The starting design is a nanobody of 117 residues, modelled against small ribosomal subunit protein uS8.

Target sequence: MVMTDPIADMLTRIRNANMVRHEKLEIPASKLKREIAEILKREGFIRDVEFVEDSKQGIIRVFLKYGQNNERVITGLKRISKPGLRVYAKSNEVPRVLNGLGIAIISTSQGVLTDKEARAKQAGGEVLAYVW

Starting binder: QVQLVESGGGLVQPGGSLRLSCAASRSLSSLQFMGWYRQAPGKERESVASHGSAGRTWYADSVKGRFTISRDNAKNTVYLQMNSLKPEDTAVYYCTTQLYGSTPDSWGQGTQVTVSS

Predicted starting complex, target first:
């Protein structure tokens, strides 16, 4: 990867595709991006995710989710911890996004977790992003 | 400044139902996220349910399966349908608006719900 913030790139690609109501988008794969995509799926923000082999690192294919009248399920995505300005939270300081309507995605020693999962496992870590 | 007015509270027996209403002074389409909090005597306010975009909802574990939040944009009203009420649901219920990651931006005056035999 040659870009300075691959997670910000992933979030921007999702944001752009979501705003124009695309059915799907593709993102260059990495372990961390795959874990984030799986969270988005299990939390109901996207319809599905596929991991497609190619001659490089692979591709994450994200299938976006919309409500009636083509309403966006994902309303926003925000990169929190960035290269040059990292943001951490202890397990008892893990943020709650919109009372639980949204999620925080946290990189912990126990894996990449949501805010709810991190509190349940008493795990703190780097706050990667908010999604809502 | 948004004004929120709750109604529909009252006294009900255990197992009963109530529907709370929250009328907003502005269009709900400009109020992306709406919710309900409650405060029982001697306890802290707690979030009960929230309604967001595309029919997305959230419920506290204590009320899942019993309470349903909904909204009617034409009437600028958010509802909380409360079924299978228990004495522990006794509280003042507040309608709220909220920005992400913060405490509610606006609050209503509250409506009392009492569940007692």
């Amino acid at each position: 990867m040659v870009m300075t913030d691959p997670i910000a790139d992933m979030l921007t690609r999702i944001r752009n595709a979501n705003m124009v109501r695309h059915e799907k988008l593709e993102i260059p794969a990495s372990k961390l991006k795959r874990e984030i995509a799986e969270i988005l799926k299990r939390e109901g923000f996207i319809r599905d995710v596929e991991f497609v082999e190619d001659s490089k690192q692979g591709i994450i294919r994200v299938f976006l989710k919309y409500g009636q009248n083509n309403e966006r399920v994902i309303t926003g995505l925000k990169r929190i911890s960035k290269p040059g300005l990292r943001v951490y939270a202890k397990s008892n300081e893990v943020p709650r996004v919109l009372n639980g309507l949204g999620i925080a995605i946290i990189s912990t020693s126990q894996g990449v977790l949501t805010d709810k999962e991190a509190r349940a496992k008493q795990a703190g870590g780097e706050v990667l992003a908010y999604v809502w | 400044q948004v004004q929120l007015v709750e109604s529909g509270g009252g006294l009900v027996q255990p197992g009963g139902s109530l529907r709370l209403s929250c009328a907003a002074s502005r269009s709900l389409s400009s109020l992306q996220f709406m919710g309900w909090y409650r405060q029982a005597p001697g306890k802290e306010r707690e979030s009960v349910a929230s309604h967001g975009s595309a029919g997305r909802t959230w419920y506290a574990d204590s009320v899942k399966g019993r309470f349903t939040i909904s909204r009617d944009n034409a009437k600028n009203t958010v509802y909380l349908q409360m079924n299978s009420l228990k004495p522990e649901d006794t509280a003042v219920y507040y309608c709220t608006t909220q920005l992400y990651g913060s405490t509610p931006d606006s609050w209503g005056q509250g409506t009392q719900v009492t569940v007692s035999s």

Numbering runs sequentially along each chain rather than following an antibody scheme. All structures and effects on binding here come from computational prediction, not laboratory measurement.

The binder's CDR2 supplies much of the interface. Its S53 and A54 lie against target residues E71 to V73, its R56 reaches the backbone of target E43 and L101, and its W58 covers the target loop from N99 to L101. From CDR1, F33 rests on target T75, L98, L101 and W132, while framework residues Y37 and S47 hydrogen bond to target N99. This design is the first baseline, and only a variant predicted to do better replaces a baseline.

## Variant 1: position 50

Binder S50 rests against target L101. Mutating S to K at position 50 yields a far looser predicted binder. No reliable pose emerges, but a long, charged side chain probably fits poorly beside this leucine.

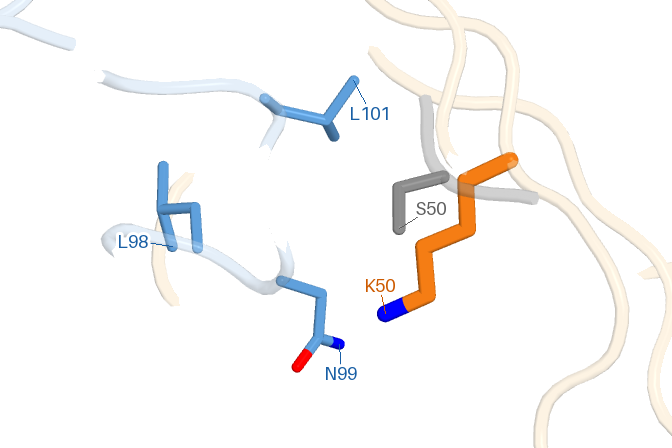
S to K at position 50, with the old side chain gray, the new one orange, and target L98, N99 and L101 blue. The close-ups each come from a single predicted structure, whose polar contacts are dashed; a bond that most other predictions lack is treated as absent in the text.

## Variant 2: positions 54 and 56

Binder A54 touches target E71 and V73, while binder R56 lies on target F45 and V73 and bonds to the target backbone. Two mutations are made: A to Y at position 54 and R to I at position 56. The predicted outcome is a large decline. The binder cannot be placed with confidence, and either crowding by tyrosine or the loss of arginine's hydrogen bonds could be responsible.

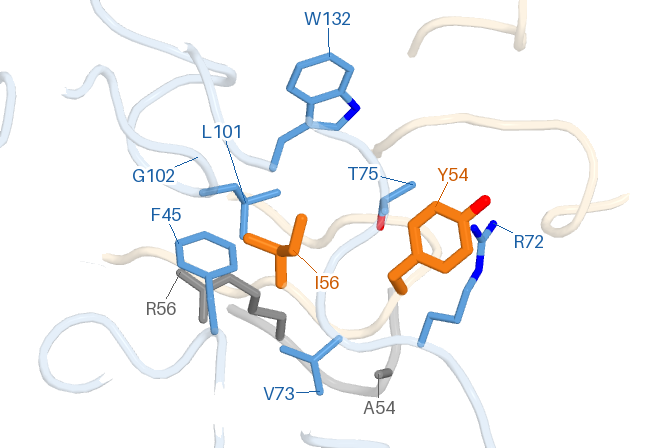
A to Y at position 54 and R to I at position 56, overlaid on the earlier pose near target F45, V73 and L101.

## Variant 3: position 53

Binder S53 hydrogen bonds to the backbone of target R72. Relative to the baseline, S to H at position 53 seems to disfavor the modelled complex. Its pose is uncertain, but the larger ring may be unable to reproduce serine's close approach.

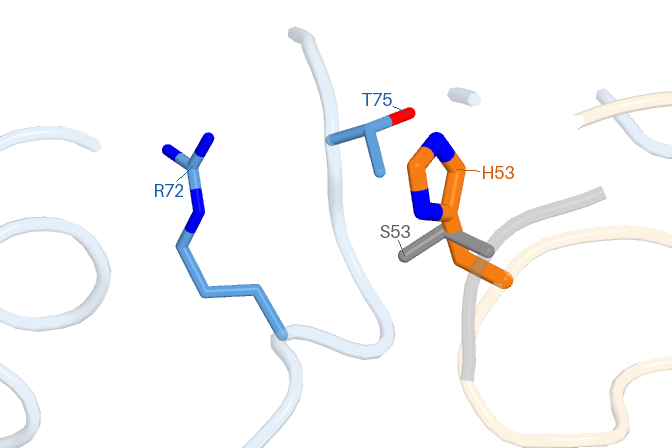
S to H at position 53, beside target R72 and T75.

## Variant 4: position 58

Binder W58 covers target N99, G100 and L101. Consider W to I at position 58, which tends to worsen predicted binding. No dependable contacts can be read, though a short, branched side chain presumably covers this loop less well than a flat indole.

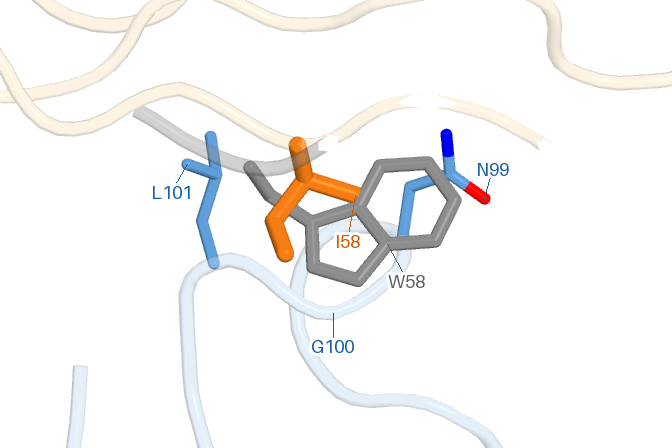
W to I at position 58, beside target N99, G100 and L101.

## Variant 5: position 101

Binder G101, in CDR3, only grazes target L98. If G to Y at position 101 is engineered in, the target is predicted to find the binder a tighter partner. The tyrosine lies against target K78, V97, Y130 and W132, hydrogen bonds to K78, and pairs its backbone with that of target L98. The ring likely fills surface that glycine leaves bare. This variant becomes the baseline.

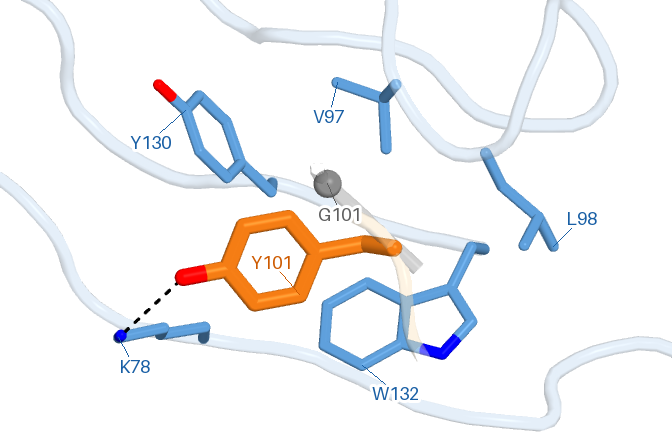
G to Y at position 101, with the old binder overlaid on the new pose, among target K78, V97, L98, Y130 and W132.

## Variant 6: position 54

Binder A54 sits against target E71 and V73, its backbone bonded to E71. Mutating A to D at position 54 yields a much looser predicted binder, with no trustworthy pose. A carboxylate here would plausibly repel the glutamate and suit the nonpolar valine poorly.

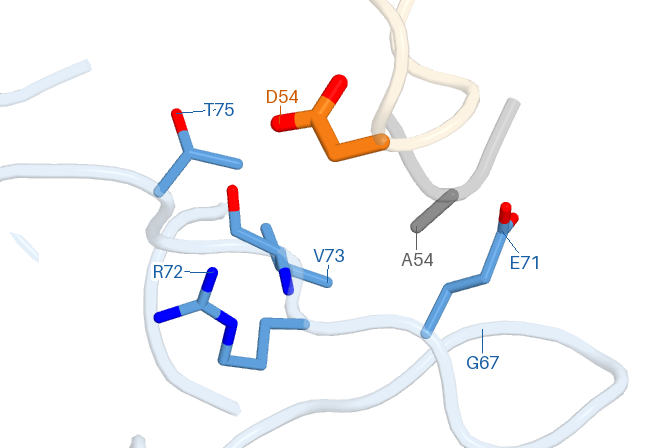
A to D at position 54, overlaid on the earlier pose near target E71, R72 and V73.

## Variant 7: positions 54 and 56

Binder A54 meets target E71 and V73, and binder R56 meets target F45 and the backbone of E43 and L101. The mutations are A to Y at position 54 and R to Q at position 56. Computed binding declines steeply, and the pose is unresolved. Keeping position 56 polar does not rescue a design with Y54, although the two effects cannot be separated.

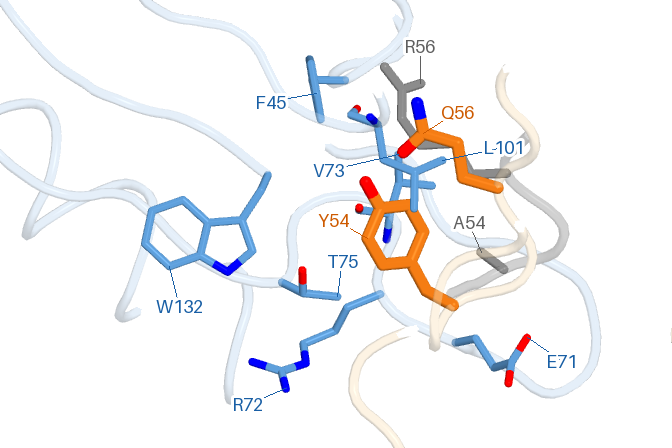
A to Y at position 54 and R to Q at position 56, overlaid on the earlier pose near target F45, E71, V73 and L101.

## Variant 8: positions 55 and 56

Binder G55 brushes target E71, and its neighbor R56 holds the backbone of target E43 and L101. Relative to the baseline, G to A at position 55 with R to F at position 56 seems to strongly disfavor the modelled complex. No clear placement results. Phenylalanine cannot donate arginine's hydrogen bonds, and alanine may also strain the CDR2 turn.

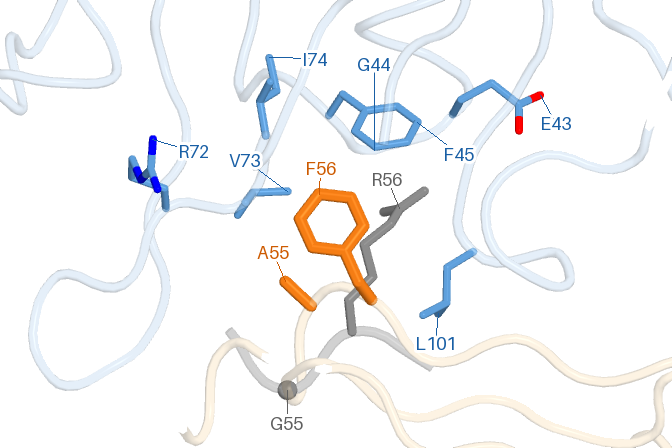
G to A at position 55 and R to F at position 56, overlaid on the earlier pose near target E43, F45, V73 and L101.

## Variant 9: position 98

Binder Q98, in CDR3, leans on target L98. Consider Q to R at position 98, which tends to improve predicted binding. The arginine itself only skims target L98 and N99. Elsewhere, binder Q32 gains a hydrogen bond to target T75 and contact with L98, and binder W58 reaches target R96. Binder Y101 loses its packing against target K78 and Y130 and its backbone bond to L98. The interface may be settling differently, but the contacts do not clearly explain the gain. R98 joins Y101 in the baseline.

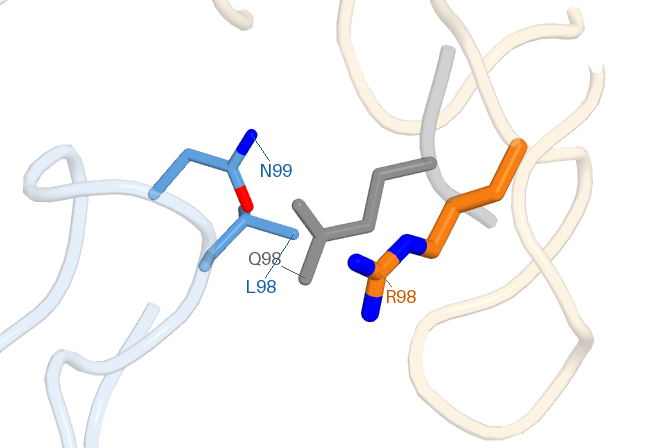
Q to R at position 98, beside target L98 and N99.

## Variant 10: position 53

Binder S53 now hydrogen bonds to target E71 as well as the backbone of R72. If S to G at position 53 is introduced, the target is expected to find the binder a looser partner. Glycine scarcely reaches either residue, and binder Q32 shifts its hydrogen bond from target T75 to W132. Together with the histidine result, this suggests that the site needs a small side chain able to hydrogen bond.

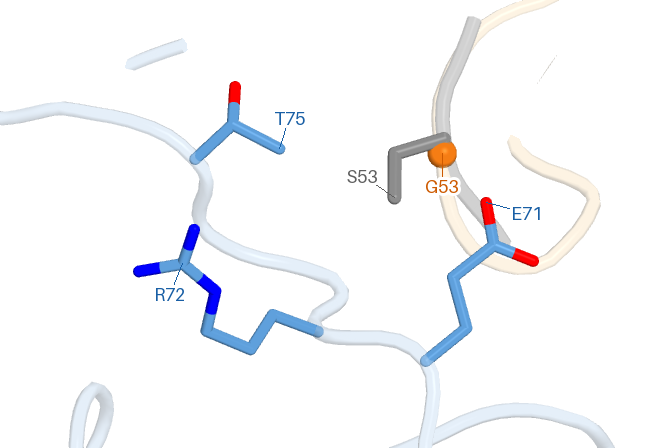
S to G at position 53, beside target E71, R72 and T75.

## Variant 11: position 58

Binder W58 now lies on target R96 and G100. Mutating W to L at position 58 yields a looser predicted binder. Leucine keeps the G100 contact but misses R96. Target N99 trades binder Y37 for hydrogen bonds with binder R98 and D105, and binder Q32 releases target T75. As with isoleucine, the smaller side chain probably spans too little of the loop.

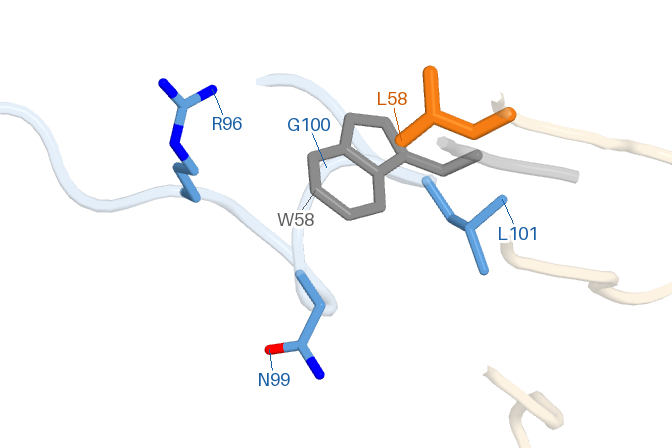
W to L at position 58, beside target R96, N99, G100 and L101.

## Variant 12: positions 33 and 96

Binder F33 contacts target L98, N99 and L101, while binder T96 hardly reaches N99. The mutations are F to W at position 33 and T to Y at position 96. The predicted outcome is a decline. Binder W33 meets target L98, L101 and W132, and binder Y96 hydrogen bonds to target N99, but binder Q32 loses target T75 and L98. The added bulk may displace more useful contacts than it supplies.

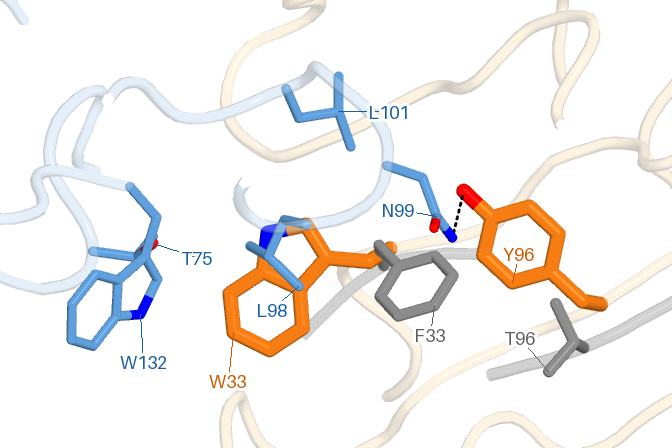
F to W at position 33 and T to Y at position 96, among target T75, L98, N99, L101 and W132.

## Variant 13: positions 33 and 58

Binder F33 rests on target L98, N99 and L101, and binder W58 on target R96 and G100. Relative to the baseline, F to H at position 33 with W to T at position 58 seems to greatly disfavor the modelled complex. The pose is unreliable, but both mutations remove nonpolar surface facing the same loop, which is a likely cause.

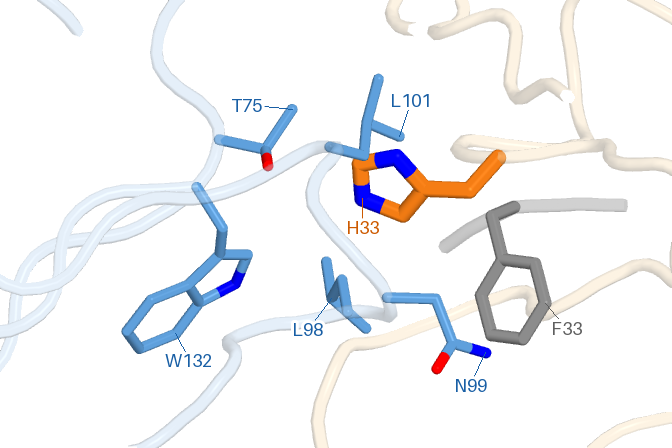
F to H at position 33, among target T75, L98, N99, L101 and W132.

## Variant 14: positions 50 and 105

Binder S50 touches target L101, and binder D105 has no lasting contact. Consider S to N at position 50 with D to E at position 105, which together tend to improve predicted binding. N50 stays against target L101 and hydrogen bonds to the backbone of target N99, while E105 also bonds to N99. Binder R56 adds a bond to the backbone of target G44, and binder Y37 leaves N99. Slightly longer polar side chains appear to reach the loop better, though neither mutation can be credited alone. Both enter the baseline.

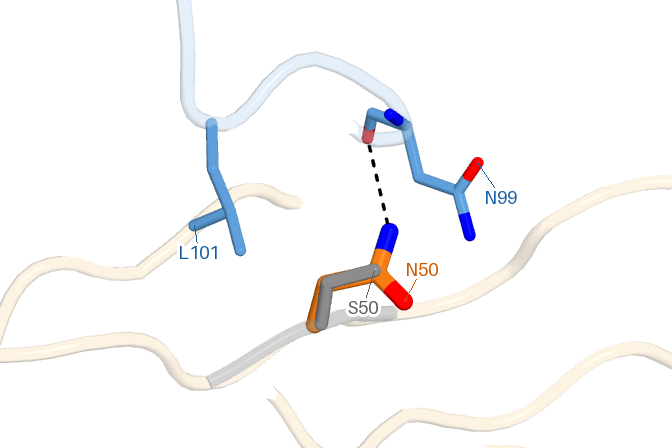
S to N at position 50, beside target N99 and L101.

## Variant 15: position 50

Binder N50 bonds to the backbone of target N99 and touches L101. If N to R at position 50 is engineered in, the target is predicted to find the binder a far looser partner. No convincing pose is found. As with lysine, the site seems unable to accommodate a long, positive side chain.

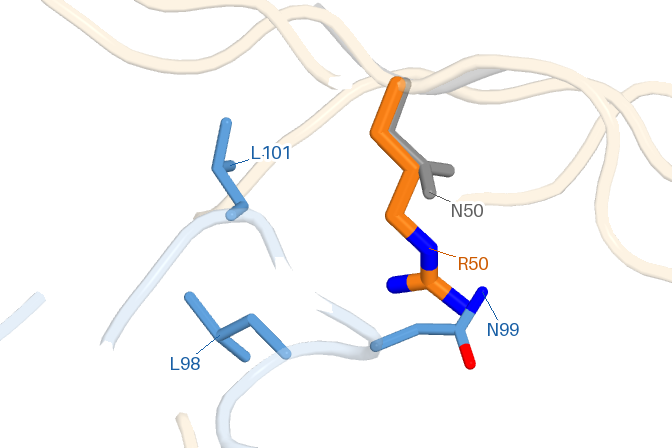
N to R at position 50, beside target L98, N99 and L101.

## Variant 16: position 56

Binder R56 bonds to the backbone of target E43, G44 and L101 and lies across F45 and V73. Mutating R to M at position 56 yields a much looser predicted binder. Methionine preserves the contact with target F45 and V73 but makes none of the hydrogen bonds. This points to the guanidinium group, a good donor to backbone carbonyls, as arginine's key contribution.

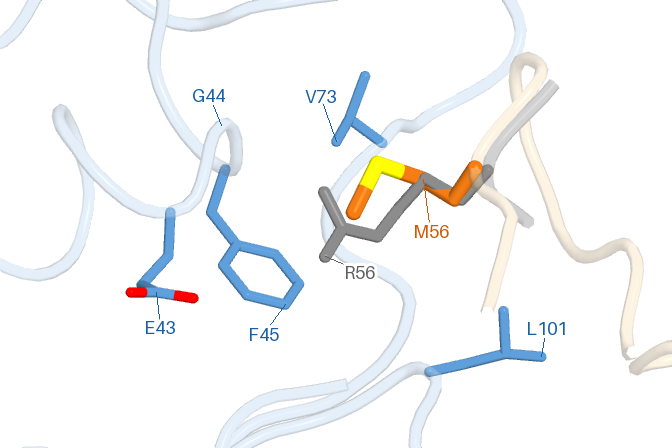
R to M at position 56, among target E43, G44, F45, V73 and L101.

## Variant 17: position 56

Binder R56 again starts with those backbone bonds and its contact with target F45 and V73. The mutation is R to I at position 56, this time alone. Computed binding declines sharply, with no settled pose. Isoleucine probably suffers, like methionine, from lacking side-chain hydrogen bond donors.

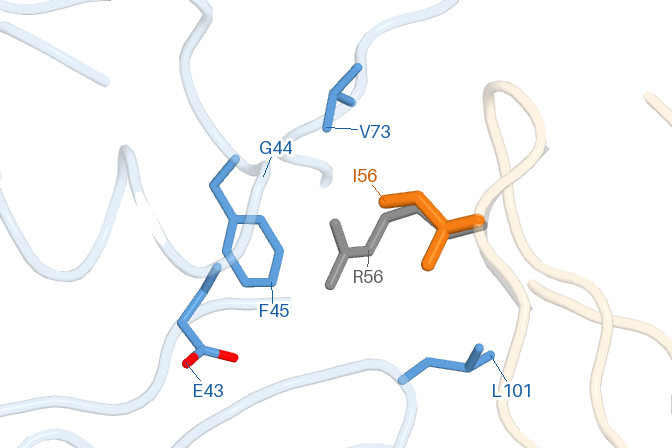
R to I at position 56, among target E43, G44, F45, V73 and L101.

## What the target wants

The best design is variant 14, which carries S to N at position 50, Q to R at position 98, G to Y at position 101 and D to E at position 105. It is predicted to bind far better than the start, with a confidently modelled interface.

Final binder: QVQLVESGGGLVQPGGSLRLSCAASRSLSSLQFMGWYRQAPGKERESVANHGSAGRTWYADSVKGRFTISRDNAKNTVYLQMNSLKPEDTAVYYCTTRLYYSTPESWGQGTQVTVSS

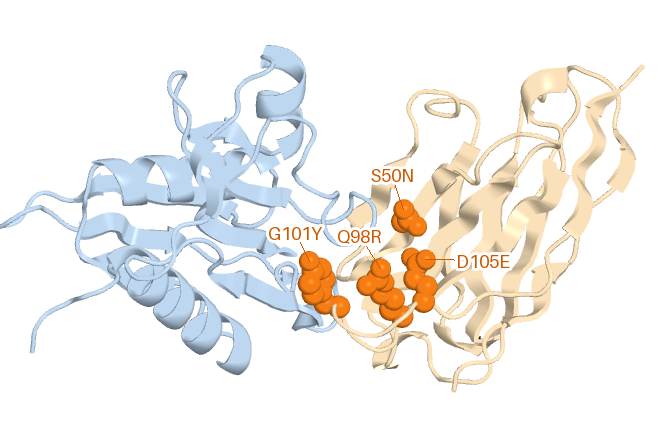
The whole final complex, with the target pale blue, the binder pale orange and the mutated side chains as orange spheres.

The predictions favor a binder that hydrogen bonds to the target's backbone through CDR2. That means arginine at binder position 56 and serine at 53, with a small, uncharged residue at 54 against target E71 and V73.

Around the target loop from R96 to L101, they favor aromatic cover from binder F33, W58 and Y101, the last also reaching target W132. Binder N50 and E105, favored as a pair, supply polar partners for target N99, and binder R98 seems to help indirectly.

The predictions argue against long, positive side chains at binder position 50, histidine or glycine at 53, aspartate at 54 and smaller aliphatic residues at 58. They also strongly disfavor giving up the hydrogen bonds of binder R56, even when its nonpolar contacts are preserved.